# Side-chain replacements in an antibody against acylphosphatase

Our target is acylphosphatase from Pseudomonadota: MSEHRSVAIIVRGRVQGVGYRAWTKGVAEARGLAGTVRNRQDGSVEAHLAGPAEAVAAVIEACRQGPPGARVEDLTVSDRAASSPAAGTRGVQILPTA

We start from this antibody Fv, with each chain numbered sequentially: VH: QVQLQQSGAELVRPGTSVKISCKASGYTFTSYWMGWVKQRPGHGLEWIGDINPGDGDTNYNEKFKGKATLTADTSSSTAYMQLSSLTSEDSAVYFCATDLVFDVYWGQGTTLTVSS VL: DIQMTQSSSSFSVSLGDRTTITCKASEDVYNLVAWFQQKPGNAPRLLISGASYRATGVPSRFSGSGSGKDYTLSITSLQTEDVATYYCQQGDPDSVTFGGGTKLEIK

In silico complex, binder last:
Amino acid sequence: MSEHRSVAIIVRGRVQGVGYRAWTKGVAEARGLAGTVRNRQDGSVEAHLAGPAEAVAAVIEACRQGPPGARVEDLTVSDRAASSPAAGTRGVQILPTA
Amino acid sequence: QVQLQQSGAELVRPGTSVKISCKASGYTFTSYWMGWVKQRPGHGLEWIGDINPGDGDTNYNEKFKGKATLTADTSSSTAYMQLSSLTSEDSAVYFCATDLVFDVYWGQGTTLTVSS
Amino acid sequence: DIQMTQSSSSFSVSLGDRTTITCKASEDVYNLVAWFQQKPGNAPRLLISGASYRATGVPSRFSGSGSGKDYTLSITSLQTEDVATYYCQQGDPDSVTFGGGTKLEIK
Repeated sequence: MSEHRSVAIIVRGRVQGVGYRAWTKGVAEARGLAGTVRNRQDGSVEAHLAGPAEAVAAVIEACRQGPPGARVEDLTVSDRAASSPAAGTRGVQILPTA
Repeated sequence: QVQLQQSGAELVRPGTSVKISCKASGYTFTSYWMGWVKQRPGHGLEWIGDINPGDGDTNYNEKFKGKATLTADTSSSTAYMQLSSLTSEDSAVYFCATDLVFDVYWGQGTTLTVSS
Repeated sequence: DIQMTQSSSSFSVSLGDRTTITCKASEDVYNLVAWFQQKPGNAPRLLISGASYRATGVPSRFSGSGSGKDYTLSITSLQTEDVATYYCQQGDPDSVTFGGGTKLEIK
């Protein structure tokens, strides 16, 4: 049985307006992850991803590069499960800027 | 098999504090946040906050800041919620819960009665 | 905070009938919706996550649907063990809120 991992990722740099959220959704879903991704008003992109630990690790490494046009200057990772009885998701949902 | 076992019912006086425990088994305690939910009789469910047992990080519903304090003891796989300055409005059933991605597991509930 | 409104606090329904329970969000919630069943004296039980996906062991007579602000839980072929209170929940990572609950009773 594969180990599961749940993370929060905050990506900073030239990462908004370059297709980062749609790209993140694509790479994460291709590896069977579920979660959310949104722009933050401070200019960062924040993602919450959960699934097999190897897939989570691979997507984190992909997010350090990002899509063409992105310039990732910083990426922080927190190991966080979905923390309360929350609506689960299937796939990765793009949420509005907050 | 995942199980969350909560401490027993409490009957306390206003102005005191109480600490409710939630012992986890059947999964890796430090890998998943533990949430806490309040349910007053005849009322719905209200999220209090959650804790990451791996590093002690917490998130609180603003309504419960100053009322609830969440802690975890990794050596015993037990999460705790302390409620302070109790009033009759704190009389409720309190649940711990953890979301393991495709399923949510709940403790059995702890009834708190605050009476003068 | 995103408010979840269940407009009916209770229903009385005949065995074998179909019923729906509705939940309206104050703003779009992007299918981050779960439905829970709670029987008297018990903890809640997850029925539906992601607006439409049944949790493990949940009978196929339960289904969820919706989008945007409007979500429903459907129960077909109502059975005696379905007597419970049903809650919707939205799960935005910044906040979690529940509906007020809908109690389902048998006529």

The structures and changes in binding we will look at are all computed, and none has been measured.

## Light Y53S

We begin in CDR-L2, where light Y53 lies against target R90, and shrink it to serine. Predicted binding is essentially unchanged, so we stay with the starting design. Serine still reaches R90, which suggests that the aromatic ring contributes little here.

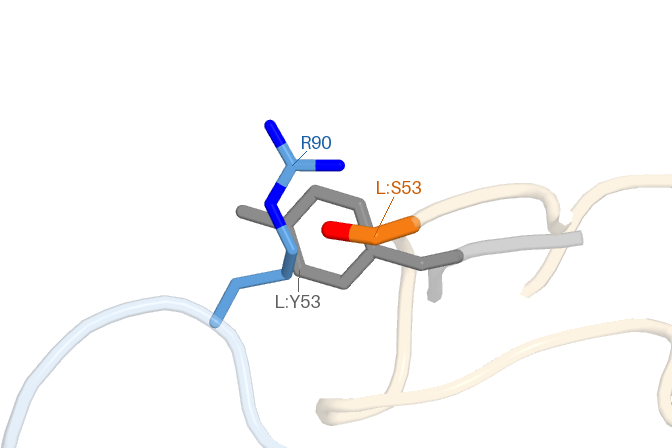
Light Y53S beside target R90, with the old side chain in gray, the new one in orange and target residues in blue. The close-ups each come from a single predicted structure, whose polar contacts are dashed; a bond that most other predictions lack is treated as absent in the text.

## Heavy D99Y

In CDR-H3, heavy D99 rests on target A82, and this candidate puts a tyrosine there. It is predicted to bind far more tightly and becomes the best design so far.

Tyrosine keeps A82 and extends to target S84 and P85. Elsewhere, heavy F102 picks up target T89, and light L32 picks up target A86 and A87. This stretch of target loop has small, uncharged side chains, so a broad ring probably suits it better than a carboxylate with no charge to pair with.

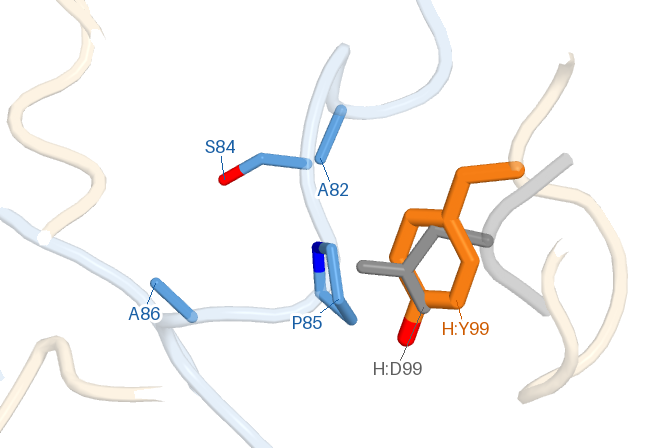
Heavy D99Y with target A82, S84, P85 and A86.

## Heavy Y99D and light D92N

Now heavy Y99, lying along target A82, S84 and P85, returns to aspartate. At the same time light D92 in CDR-L3, which forms a salt bridge with target R38, becomes asparagine. The calculation strongly disfavors the pair, and we keep neither.

There is no reliable model of this complex to inspect. Losing the ring and losing the charge could each hurt, and we cannot separate their effects.

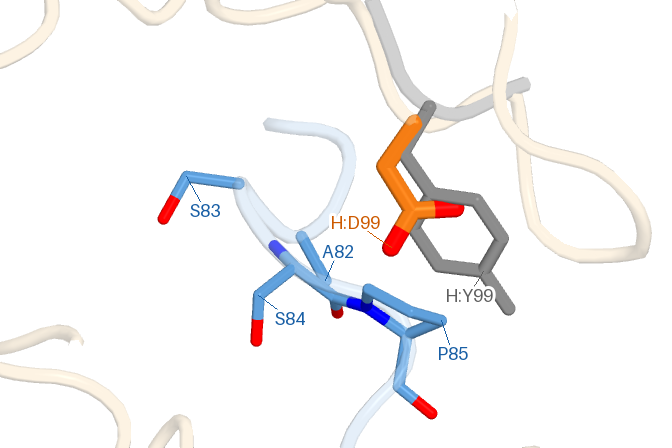
Heavy Y99D, laid onto the earlier design's pose, with target A82, S83, S84 and P85.

## Light G91A

Light G91, in CDR-L3, just grazes target S84 and A86. Alanine adds only a methyl group. Predicted binding is much weaker, and the glycine stays.

The antibody finds no convincing placement on the target. Perhaps there is no room for a side chain, or perhaps the loop needs a backbone shape that glycine adopts most easily.

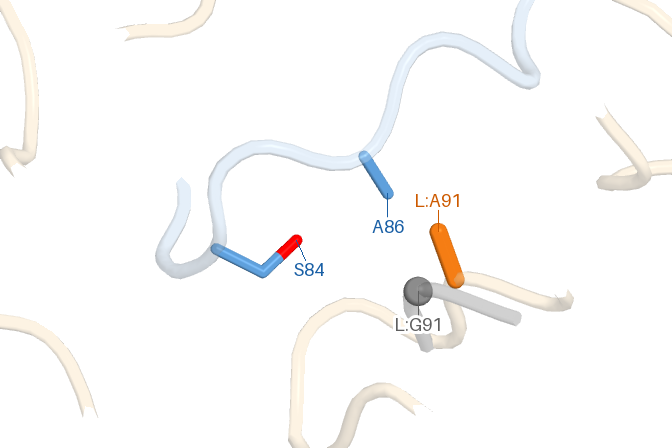
Light G91A near target S84 and A86.

## Heavy Y99P

What happens if heavy Y99, covering target A82, S84 and P85, becomes proline? This candidate is heavily disfavored by the calculation, so tyrosine remains.

Again the modelled arrangement is too uncertain to read. Proline removes the broad ring and restricts the backbone, and either could disturb how CDR-H3 meets the target.

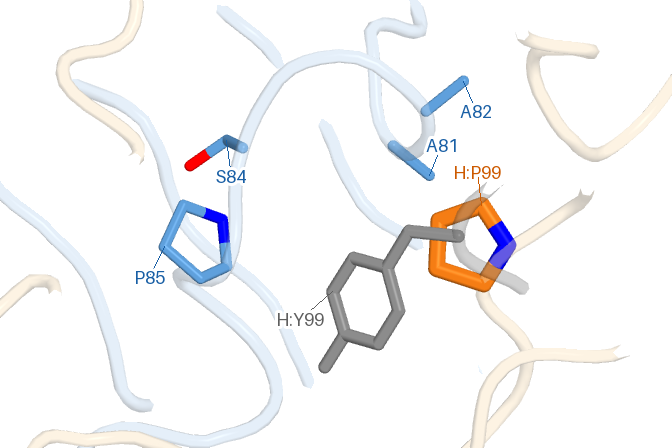
Heavy Y99P with target A81, A82, S84 and P85.

## Heavy Y99F and light Q89Y

Here heavy Y99 loses its hydroxyl but keeps the ring that lies on target A82, S84 and P85. Light Q89, a CDR-L3 residue brushing target S84, P85 and A86, grows into tyrosine. Together they are predicted to bind far more weakly, and both are dropped.

Light Y89 does hydrogen-bond to the backbone of target S83 and press on P85. But heavy F99 only skims target A81 through S83, and the contacts that heavy F102 and light L32 gained earlier disappear. The rings may compete for the same stretch of loop, though we cannot assign the loss to either replacement.

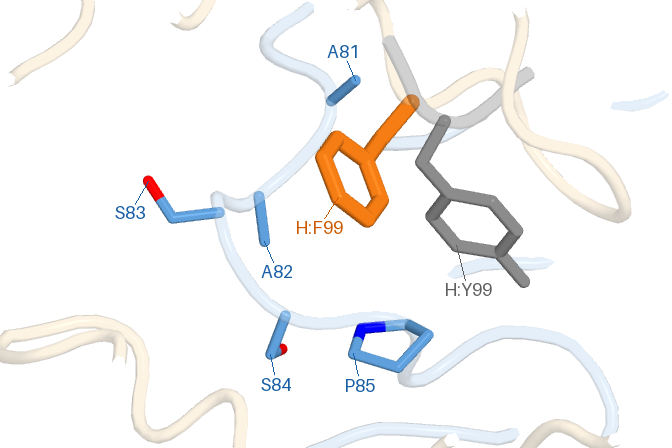
Heavy Y99F with target A81 through P85.

## Heavy N52W

Over in CDR-H2, heavy N52 makes only glancing contact with target R80. We replace it with tryptophan. The calculation favors this candidate, which takes over as the best design so far.

The tryptophan settles against R80, and heavy D55 gains a salt bridge to that arginine, although light S49 loses contact with target P85. An indole offers arginine a broad, electron-rich face, and may hold it where the nearby aspartate can reach it.

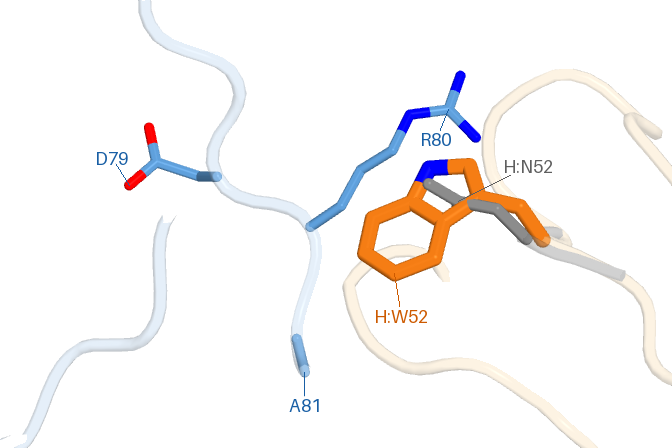
Heavy N52W with target D79, R80 and A81.

## Heavy Y99F and light D94Q

Heavy Y99, now lying on target S83, S84 and P85, again becomes phenylalanine. Its partner replacement puts glutamine at light D94, which forms salt bridges from CDR-L3 to target R38 and R40. We get much weaker predicted binding and carry neither forward.

Phenylalanine keeps the tyrosine's contacts, whereas glutamine gives up the salt bridges and hardly reaches R38. That points toward the lost charge, but the missing hydroxyl could matter too.

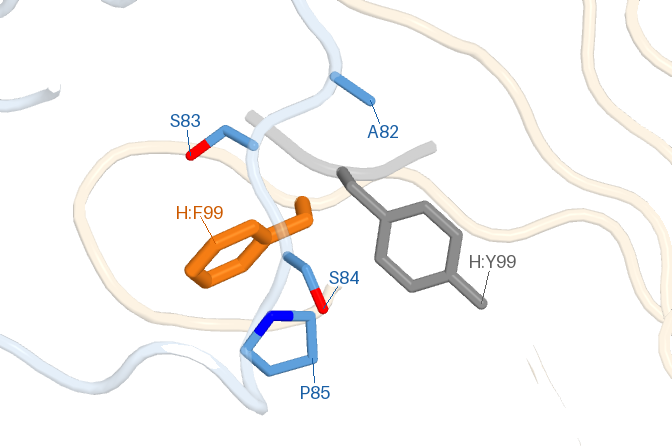
Heavy Y99F with target A82, S83, S84 and P85.

## Heavy D55R and light A34L

This candidate reverses the charge of heavy D55, the salt-bridge partner of target R80. It also puts leucine at light A34, in CDR-L1 and just within reach of target P85 and A86. It is strongly disfavored by the calculation, and the best design so far stands.

No dependable pose emerges. The new arginine may repel target R80, and the leucine may crowd the target loop; either or both could be responsible.

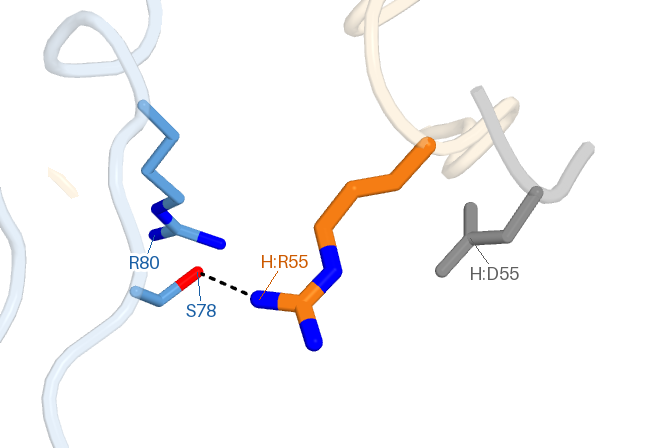
Heavy D55R near target S78 and R80.

## Heavy F102W and light L32I

Heavy F102, in CDR-H3, sits against target H4, A50, G51, G88 and T89. Light L32, in CDR-L1, meets target T36, A86, A87 and L95. They become tryptophan and isoleucine, respectively. The result is predicted to bind much more weakly, so we keep the originals.

Tryptophan loses target H4 and G51, and isoleucine loses T36, while light A34 gains contact with target A86. Both replacements remain hydrophobic, so shape is the likelier problem, at one site or both.

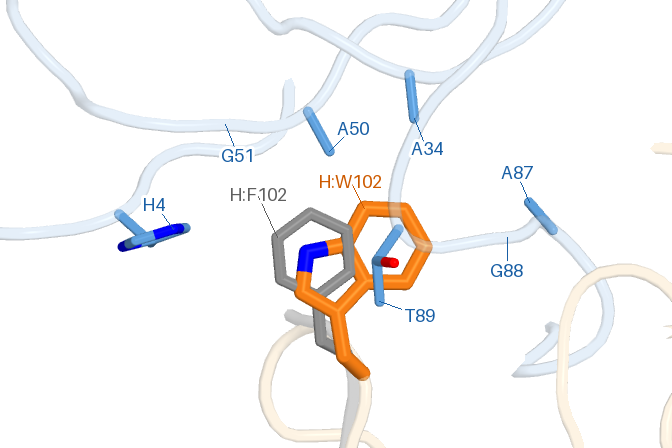
Heavy F102W among target H4, A50, G51, G88 and T89.

## Heavy V101I and light Y53M

Heavy V101, in CDR-H3, sits at the fringe of target H4, S6 and A50, and we lengthen it to isoleucine. Light Y53, still against target R90, becomes methionine. This pair is predicted to bind more tightly, and both join the best design so far.

Isoleucine now rests on target H4, while methionine runs along G88, T89 and R90. Heavy W52 adds target A81 and light S49 regains target P85, although heavy F102 lets go of target H4, A50 and G88. A longer aliphatic group and a flexible chain may follow these surfaces better, but the credit belongs to the pair.

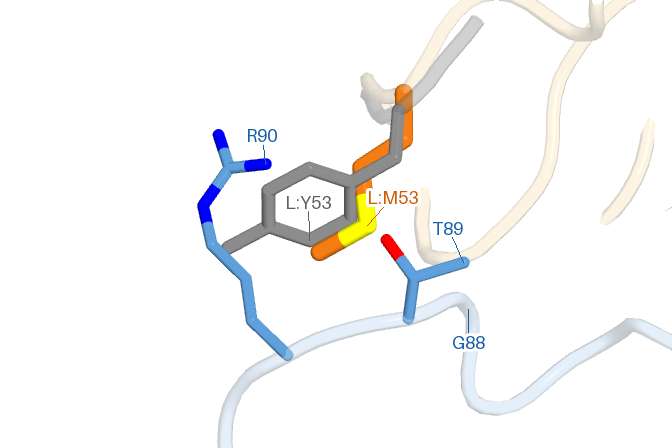
Light Y53M with target G88, T89 and R90.

## Heavy Y99D

Heavy Y99 now spans target A82 through P85, and this time aspartate is the only replacement. Predicted binding weakens, and we retain tyrosine.

Aspartate holds on to P85 alone. Heavy Y32 and W52 lose target A81, and light L32 loses target A86, though heavy F102 recovers target H4. The tyrosine seems to help seat the whole loop, supporting its neighbors' contacts as well as its own.

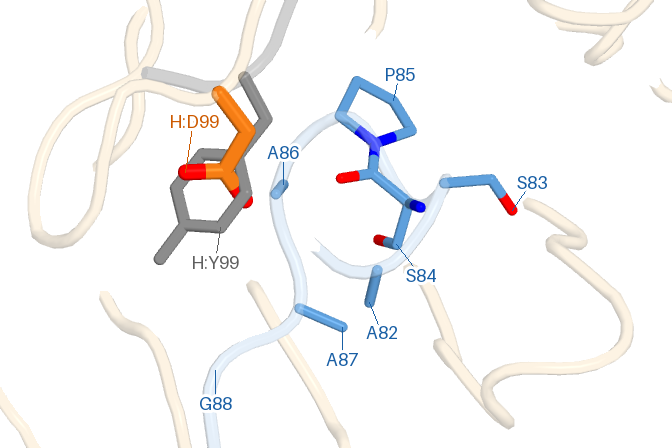
Heavy Y99D with target A82 through G88.

## Light G91D

We return to light G91, at the edge of target S84 and A86, and introduce aspartate. The calculation disfavors this by a wide margin, so glycine is kept.

The antibody shifts, and the aspartate finds no consistent partner. Heavy W52 loses target A81, heavy Y99 loses target A82, and the salt bridge from heavy D55 to target R80 breaks. Since neutral alanine also fares badly, charge is unlikely to be the whole explanation.

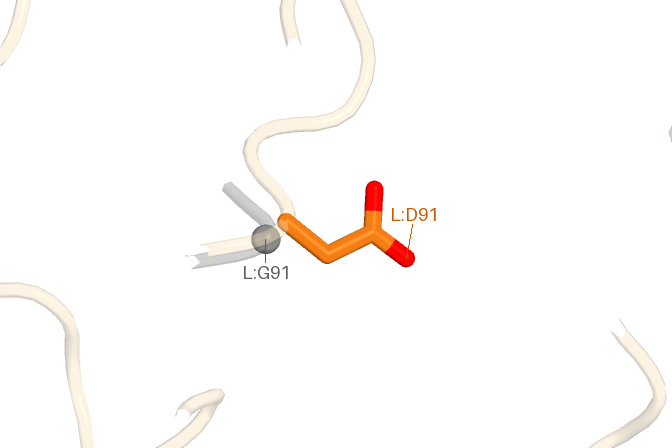
Light G91D, with the old binder laid onto the new pose and no target residue close enough to draw.

## Light G91I

Next, the same glycine beside target S84 and A86 becomes a branched, hydrophobic isoleucine. This candidate is predicted to bind far more weakly and is set aside.

Isoleucine contacts target S84 and makes a backbone hydrogen bond to it, but the pose moves. Heavy W33, D50 and D57 find new contacts, while heavy Y32 and W52 lose target A81 and heavy Y99 loses target A82. Small, charged and bulky replacements all do poorly, which suggests that this position needs glycine's compactness or backbone freedom.

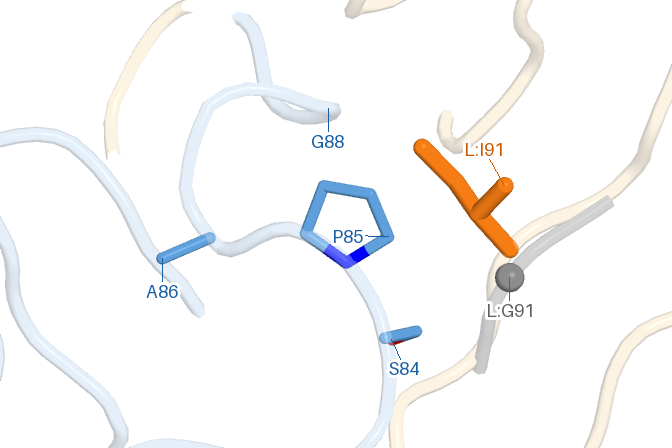
Light G91I with target S84, P85, A86 and G88.

## Light Y30F

Light Y30, in CDR-L1, lies over target Q93, L95 and P96. Phenylalanine removes just its hydroxyl. The calculation strongly disfavors the replacement, and tyrosine stays.

The ring keeps L95 and P96 but loses Q93. Farther away, the heavy chain loses contacts with target A81 and A82, heavy W52 picks up target D79, and light D94 comes close to the like-charged target E46. The hydroxyl may help position the antibody, although the local contacts do not fully explain so large an effect.

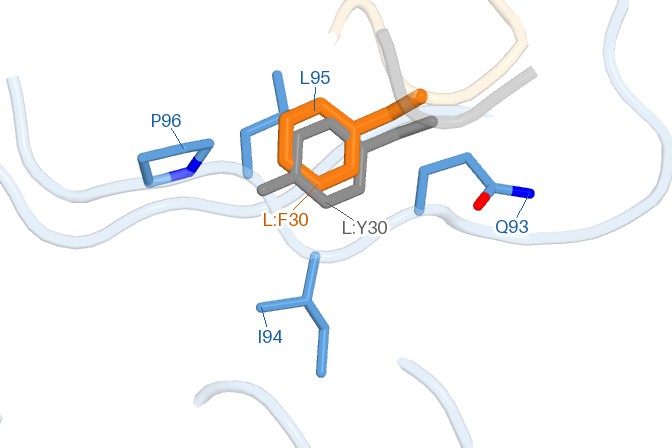
Light Y30F with target Q93, I94, L95 and P96.

## What this target asks of a binder

The best design overall carries heavy N52W, D99Y and V101I with light Y53M. It is predicted to bind far more tightly than the starting antibody, through a confidently modelled interface.

Its sequence is: VH: QVQLQQSGAELVRPGTSVKISCKASGYTFTSYWMGWVKQRPGHGLEWIGDIWPGDGDTNYNEKFKGKATLTADTSSSTAYMQLSSLTSEDSAVYFCATYLIFDVYWGQGTTLTVSS VL: DIQMTQSSSSFSVSLGDRTTITCKASEDVYNLVAWFQQKPGNAPRLLISGASMRATGVPSRFSGSGSGKDYTLSITSLQTEDVATYYCQQGDPDSVTFGGGTKLEIK

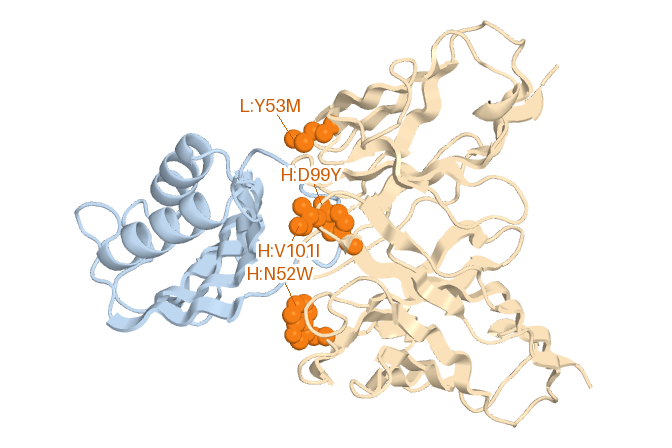
The whole final complex, with the target in pale blue, the binder in pale orange and side chains that differ from the start as orange spheres.

The predictions favor a binder that cradles the target loop from R80 to R90. Tyrosine at heavy 99 covers target A82 through P85, and tryptophan at heavy 52 lies against target R80 and A81. As a pair, isoleucine at heavy 101 and methionine at light 53 suit target H4 and G88 through R90. Tyrosine at light 30, hydroxyl included, is preferred over target Q93, L95 and P96.

The favored designs also meet the target's arginines with acids: heavy D55 and D57 at R80, light D92 at R38, and light D94 at R38 and R40. They keep heavy F102 and light L32 for hydrophobic packing. Our evidence for these positions is less direct, since they are changed only in pairs or not at all.

Finally, the predictions argue against aspartate or proline at heavy 99, phenylalanine at light 30, and adding a side chain at light 91, where even a methyl group is disfavored.